An exposed phenylalanine stands out on the mostly helical site used here, part of TOG array regulator of axonemal microtubules protein 1-like from Salmoninae. The binder was a nanobody. None of its variants was made or assayed, so every structure and binding effect below is a prediction.

Target sequence, possibly a single domain: MAQNHMDILMPKLHDICLAIINEVKNLRSAVSCAAMATLGDMYVHLQRAMDSEVEGTARVLLHKASEANTFIRQGANFALGHMVQSCTPTRVMNALLVGGLSHRNAAVRSCTAQHLERLAEVMGMARLLSGKKDLTDRFLIAVSKLAVDPAQEARHHGRNILRNVATNGDFAKMWDKFAPRKERESLREVISKVNLKERNI

Starting nanobody: EVQLVESGGGLVQPGGSLTLSCAASGSTSSIKYMAWYRQAPGKKRELVAGIFSTGGTTYMDSVKGRFTISRDNAKNSVYLQMNSLRAEDTAVYYCAAVLIKDGRASEYWGQGTLVTVSS

Folding the sequences together gives this model.
Amino acid sequence: MAQNHMDILMPKLHDICLAIINEVKNLRSAVSCAAMATLGDMYVHLQRAMDSEVEGTARVLLHKASEANTFIRQGANFALGHMVQSCTPTRVMNALLVGGLSHRNAAVRSCTAQHLERLAEVMGMARLLSGKKDLTDRFLIAVSKLAVDPAQEARHHGRNILRNVATNGDFAKMWDKFAPRKERESLREVISKVNLKERNI
Amino acid sequence: EVQLVESGGGLVQPGGSLTLSCAASGSTSSIKYMAWYRQAPGKKRELVAGIFSTGGTTYMDSVKGRFTISRDNAKNSVYLQMNSLRAEDTAVYYCAAVLIKDGRASEYWGQGTLVTVSS
């Protein structure tokens, strides 16, 4: 049954995603939540076949994470969590950073930071700090911006990411190489406290 | 073609507890979100709590920490555990299910179950 469902969906995937996005915009919050749950199910069941739809669906979900309606925000965050767990991580990172990193709405930046934190756990520190162009540099620049973001929630998630990657032996070299000087200086104390915790082991 | 049957309503004292149940039957594999709404006399119907097909939950602010929504997929049933009940929780509670098929939404509603919180 799941295999037959995939065969039916793949030729029309983009059109189906566009129709679901229309229901995400529905005025009734339960319908919007059901549509976001459907996107979540599609990420889980279609995995990397959803990669072509990640940017377009992520943009809509990030916008919905800024809504005043609590049910809509919760639904958007839950669906984004499934995307992070299911789709190709480099495609997911690009979609989050393009759609949310510099967004003028603080709730969107906070949601971006939250899901970047989840994505970092999926990718692992060795890959993130490998030094690869368009991966390590984009990641560390993004983390440095979020860790000093005016929004408390974005800053919280950005600093959590920073503390976690700072425990890796490759961090200091990559941080000095790729993170902007101003942010490196302002975050010195945050990083030094990580080193103190490691000594207590 | 989904049918929803609520149960578990009744009279309860302030501070008490009650569990609502909603049994879904019919074409339930397409249900993506199930929710509890409530409507007090003279008031608009409002969303109380919801649960995604994949297990995530949502709550209105005034019930968070007091109410818990849960799902039993084997029984196609959704439950609302209501603790620390207050007079303002008095309402008819409705179960709703939303299906998405081919990108289009369909809604189904139960007939409601009355919850009265009174000393």

Numbering runs sequentially along each chain, with no antibody scheme. That phenylalanine, target F71, began among binder L47, T58 and M60. Nearby, CDR1 and CDR3 covered target A30 and A34, and salt bridges reached target R28 and D41.

## Trial 1: Y33W, T58F, I100M

Binder Y33 lay against target A30, C33 and A34, T58 against target F71 and Q74, and I100 against target A34, A35 and T38. Replacing all three brought a large predicted loss. The model found no reliable pose, perhaps because the larger rings crowded the helices.

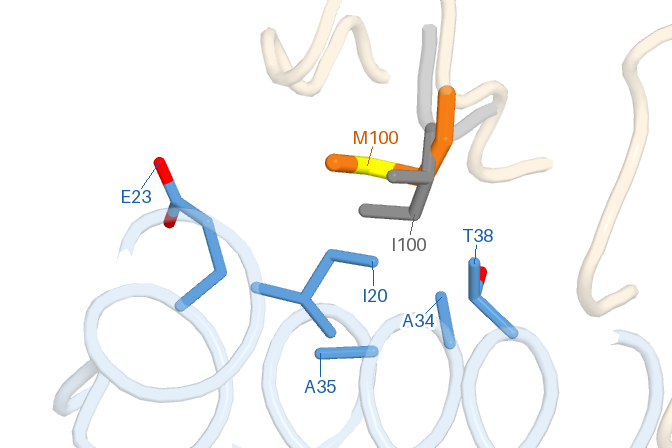
I100M overlaid on the earlier pose near target A34, A35 and T38, with the old side chain gray, the new one orange and target residues blue. These views use one predicted model apiece and draw its polar contacts as dashes; the description keeps to bonds found in a majority of the models.

## Trial 2: Y59R, V98I

In CDR2, Y59 made a backbone hydrogen bond to target Q74, while V98 in CDR3 covered target A30, V31 and A34. The variant came out far behind the start in the prediction and could not be placed with confidence. Isoleucine may have overfilled a snug spot, though the new charge could also be responsible.

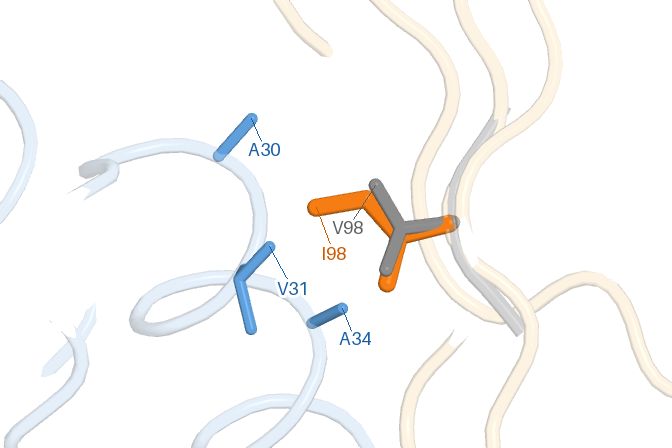
V98I on the earlier pose, beside target A30, V31 and A34.

## Trial 3: T58K, G103V

Binder T58 touched target F71 and Q74, and G103 in CDR3 grazed target A19, I20 and E23. With lysine and valine there, the nanobody was much less likely to bind, by the model. No dependable contacts emerged, but a long, charged side chain plausibly fitted badly against target F71.

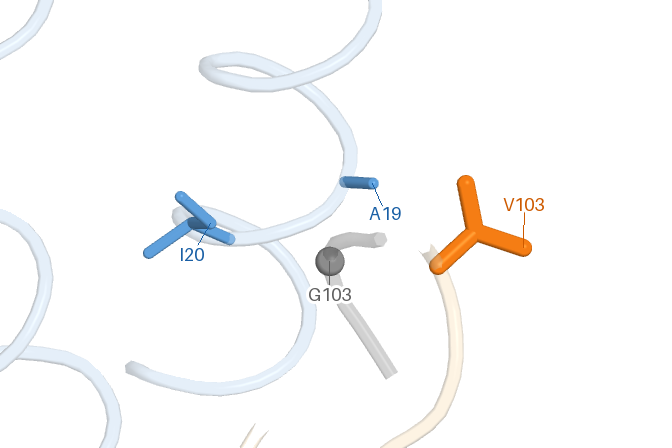
G103V on the earlier pose, near target A19 and I20.

## Trial 4: V98M, E107W

Both CDR3 residues contacted target V31, and E107 also formed the salt bridge to target R28. The modelled interaction got far weaker, leaving the pose uncertain. Tryptophan cannot replace that charge pair, and methionine may have been too long for valine's place.

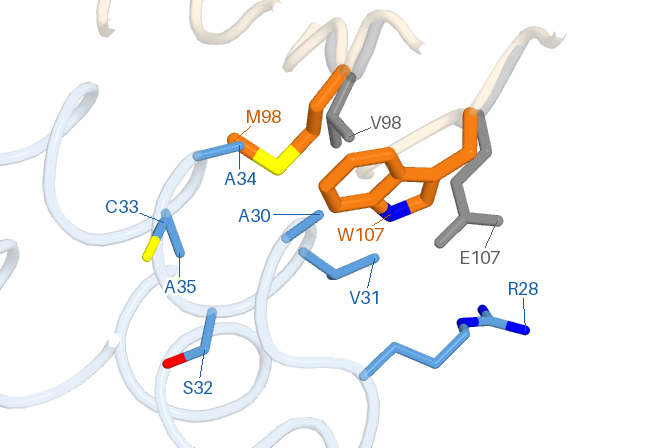
V98M and E107W on the earlier pose, with target R28, A30, V31 and A34.

## Trial 5: T54S, T58A

Two CDR2 threonines were trimmed: T54, which leaned on target H82, and T58, beside target F71 and Q74. The result was a large predicted gain, making this the best design so far.

Both smaller residues kept their partners. Binder A105 traded packing on target E23 for a backbone hydrogen bond to it and reached target V31, while binder Y37 left target A30. Less bulk probably let the nanobody settle differently, though neither substitution can be credited alone.

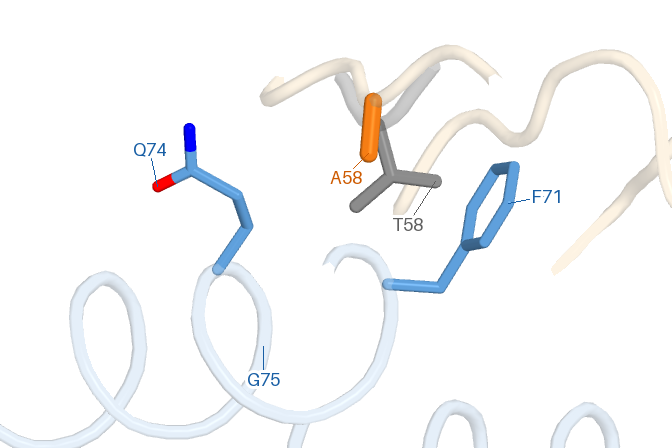
T58A beside target F71, Q74 and G75.

## Trial 6: G56P, T57A

Binder G56 and T57 only skimmed target F78. Substituting them, with S54 and A58 carried forward, was predicted to be damaging. P56 packed against target F78 and A57 made a backbone hydrogen bond to target Q74, but, among other shifts, binder S53 lost its hydrogen bond to target D41. Proline may have strained the turn enough to outweigh the added contacts.

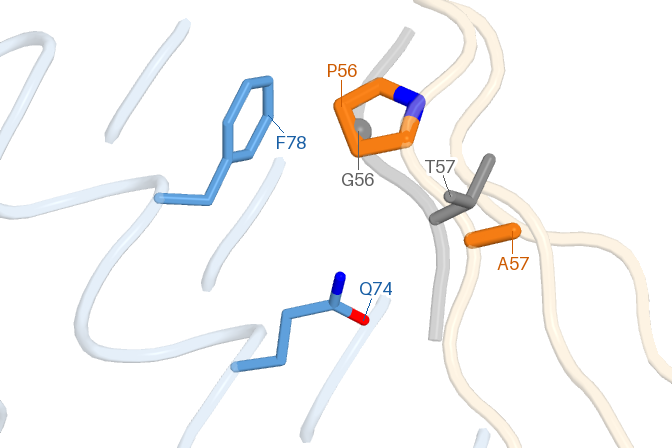
G56P and T57A with target Q74 and F78.

## Trial 7: K32Y, S53Y, G56M

Target D41 was held by a salt bridge from binder K32 and a hydrogen bond from binder S53, while G56 sat at the edge of target F78. This variant fell far behind the best design so far in the prediction, with no convincing pose. Swapping the aspartate's partners for bulky rings was a likely cause.

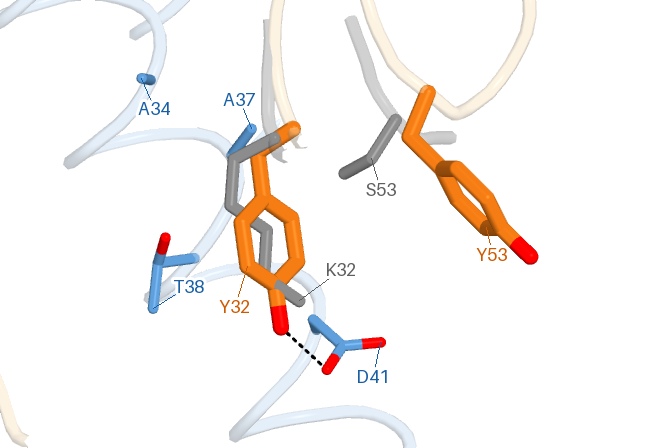
K32Y and S53Y around target A34, T38 and D41.

## Trial 8: G50P, S53T, G103R

Binder G50 brushed target F71, S53 bonded to target D41, and G103 lay loosely by target A19, I20 and E23. By the model, the substitutions made binding far less likely. No trustworthy complex showed why, although proline could have distorted the strand entering CDR2.

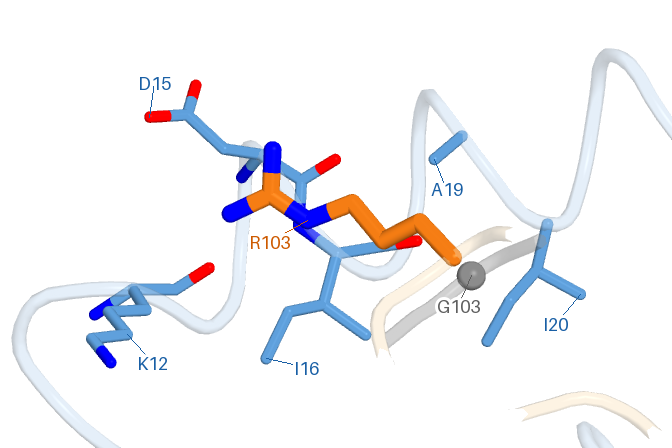
G103R on the earlier pose, near target D15, I16, A19 and I20.

## Trial 9: F52Q, A58W

The ring of binder F52 spanned target C33, G75 and F78, and A58 faced target F71 and Q74. A heavy predicted loss followed, and the binding geometry was unresolved. Tryptophan probably lacked room, consistent with the earlier phenylalanine and lysine variants at binder position 58.

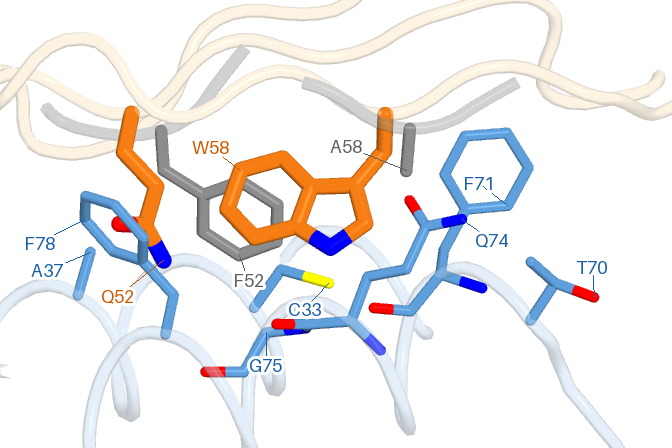
F52Q and A58W among target C33, F71, Q74 and F78.

## Trial 10: Y33V, Y59M, G103D

Binder Y33 covered target A30, C33 and A34, whereas Y59 and G103 now made only glancing contact. Together the substitutions were predicted to be severely damaging. The model settled on no firm pose, possibly because valine could not cover the patch as a ring did.

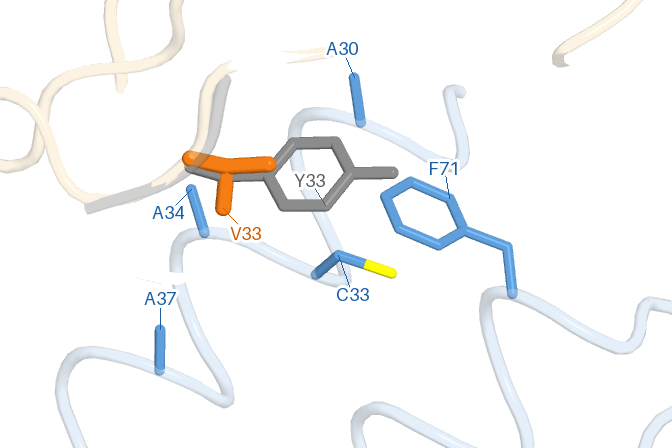
Y33V facing target A30, C33 and A34.

## Trial 11: K32R, F52S

Binder K32 touched target A34 and paired with target D41, and F52 rested on target C33, G75 and F78. The variant came out ahead in the prediction, and both substitutions were carried forward.

R32 kept lysine's contacts, while S52 scarcely reached target A37 and F78. Arginine's broad, charged head may suit the aspartate better, but the contacts alone did not explain the gain.

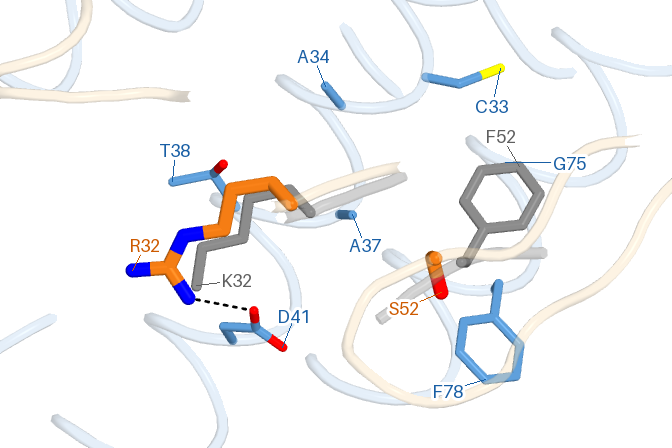
K32R and F52S with target A34, A37, D41 and F78.

## Trial 12: I100E, G103F

In CDR3, I100 sat on target A34, A35 and T38, and G103 hovered by target I16, A19, I20 and E23. The modelled interaction weakened sharply. E100 hydrogen-bonded to target T38 and F103 met target I16 and A19, but the isoleucine packing was gone, as was binder A105's hold on target E23. Putting a charge on a largely nonpolar patch was probably costly.

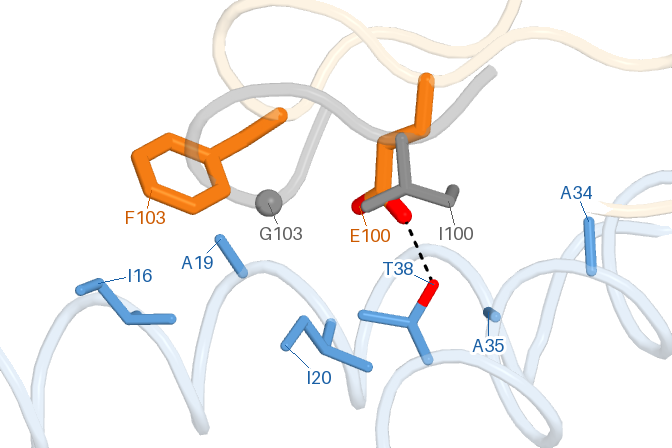
I100E and G103F near target I16, A19, A35 and T38.

## Trial 13: Y33F, S52F, S54T

Binder Y33 lay over target A30, C33 and A34, S52 made little contact, and S54 hydrogen-bonded to target H82. The combination was predicted to be advantageous and became the best design so far.

F33 kept tyrosine's partners, suggesting that the hydroxyl was dispensable. F52 spread over target C33, A37, G75 and F78, and T54 packed against target G40, D41 and H82. Fuller nonpolar coverage was the likely benefit.

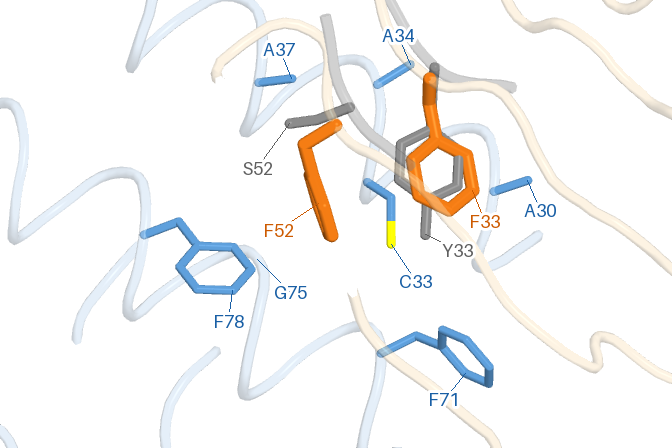
Y33F and S52F against target A30, C33, A37 and F78.

## Trial 14: G50F, E107W

Binder G50 was just within reach of target F71, and E107 engaged target R28 and V31. With aromatics at both positions, the design was much less likely to bind, by the model, and had no credible pose. Crowding near target F71, the missing salt bridge, or both could account for that.

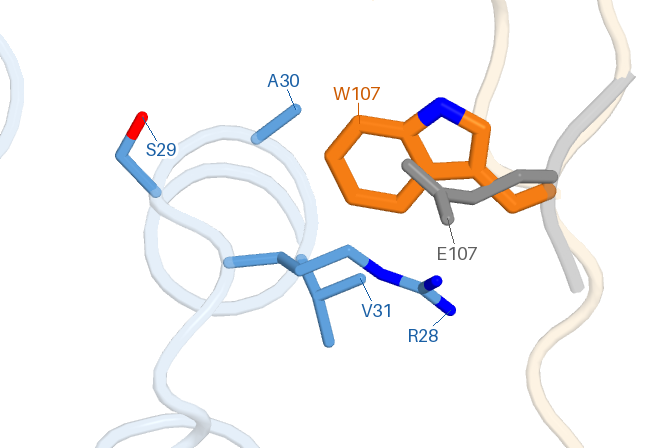
E107W on the earlier pose, beside target R28 and V31.

## Trial 15: F52M, G56A

Binder F52 contacted target C33, A37, G75 and F78, the last of which G56 also grazed. The predicted loss was large. M52 kept all but target F78, which A56 picked up, and binder T54 slipped off target D41. These modest shifts hardly explained the size of the loss, though the turn may need glycine's flexibility.

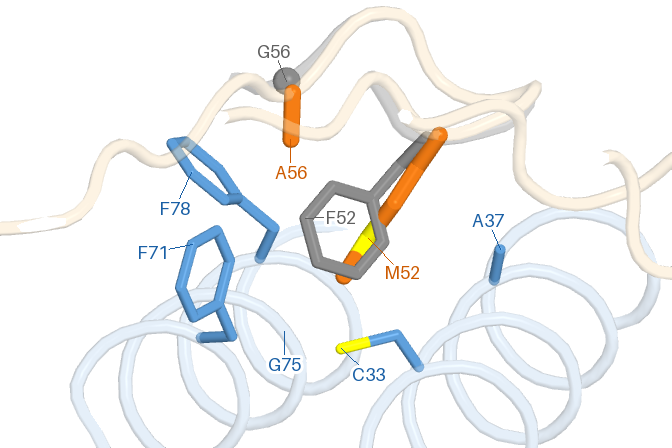
F52M and G56A with target C33, A37, G75 and F78.

## Trial 16: G56V, E107Y

Binder G56 bordered target F78, while E107 paired with target R28 and touched V31 on the same chain as that arginine. In the prediction this variant landed far behind, without a well-defined complex. It removed both the turn's glycine and the salt bridge, and either may have mattered.

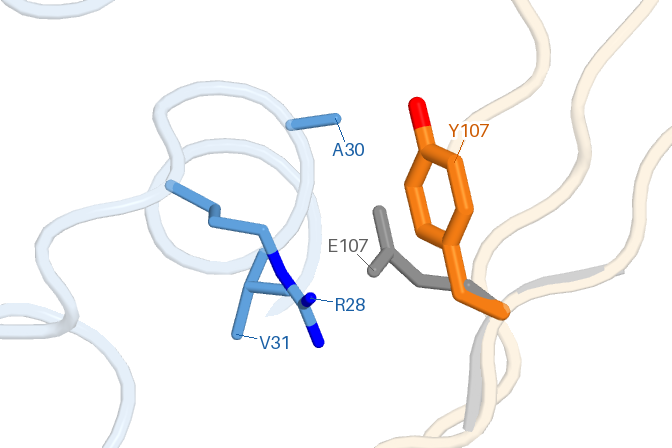
E107Y on the earlier pose, near target R28, A30 and V31.

## Trial 17: M34R, G103Y

Binder M34 had no consistent target contact, and G103 lightly met target A19, I20 and E23. The pair was predicted to be tolerated, with about no change, and was not kept. R34 found no steady partner. Y103 packed against target I16 and I20, but binder I100 lost target A35 and T38, and binder A105 lost its hydrogen bond to target E23. The gains and losses may have cancelled.

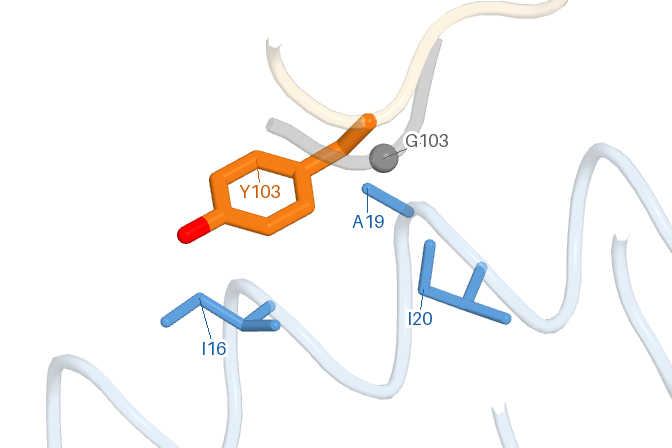
G103Y beside target I16, A19 and I20.

## The resulting design

The overall best came from trial 13. It differed from the start by K32R, Y33F and T58A, came out far ahead of it in the prediction, and had a confidently modelled interface.

Final nanobody: EVQLVESGGGLVQPGGSLTLSCAASGSTSSIRFMAWYRQAPGKKRELVAGIFSTGGTAYMDSVKGRFTISRDNAKNSVYLQMNSLRAEDTAVYYCAAVLIKDGRASEYWGQGTLVTVSS

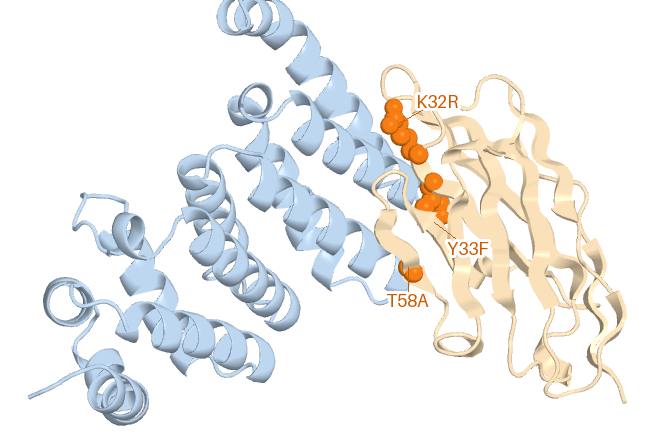
The whole final complex, with the target pale blue, the binder pale orange and the side chains that differ from the start as orange spheres.

Against this target, the predictions favored a close nonpolar fit over the helix from target A30 to T38, using a ring at binder position 33 and the branched binder residues V98 and I100. At target F71 they favored a small residue at binder position 58, alongside L47 and M60. Phenylalanine at binder position 52 gave the fullest coverage from target C33 to F78, although serine appeared there in one improved design.

Around that core, the preferred polar pairs were binder R32 and S53 with target D41, binder E107 with target R28, and the backbone of binder A105 with target E23. Because substitutions always came in groups, the warnings are inferences. On the binder, the predictions argued against bulk at positions 58 and 98, charge at 100, replacing the glycines at 50 and 56, and giving up either salt bridge.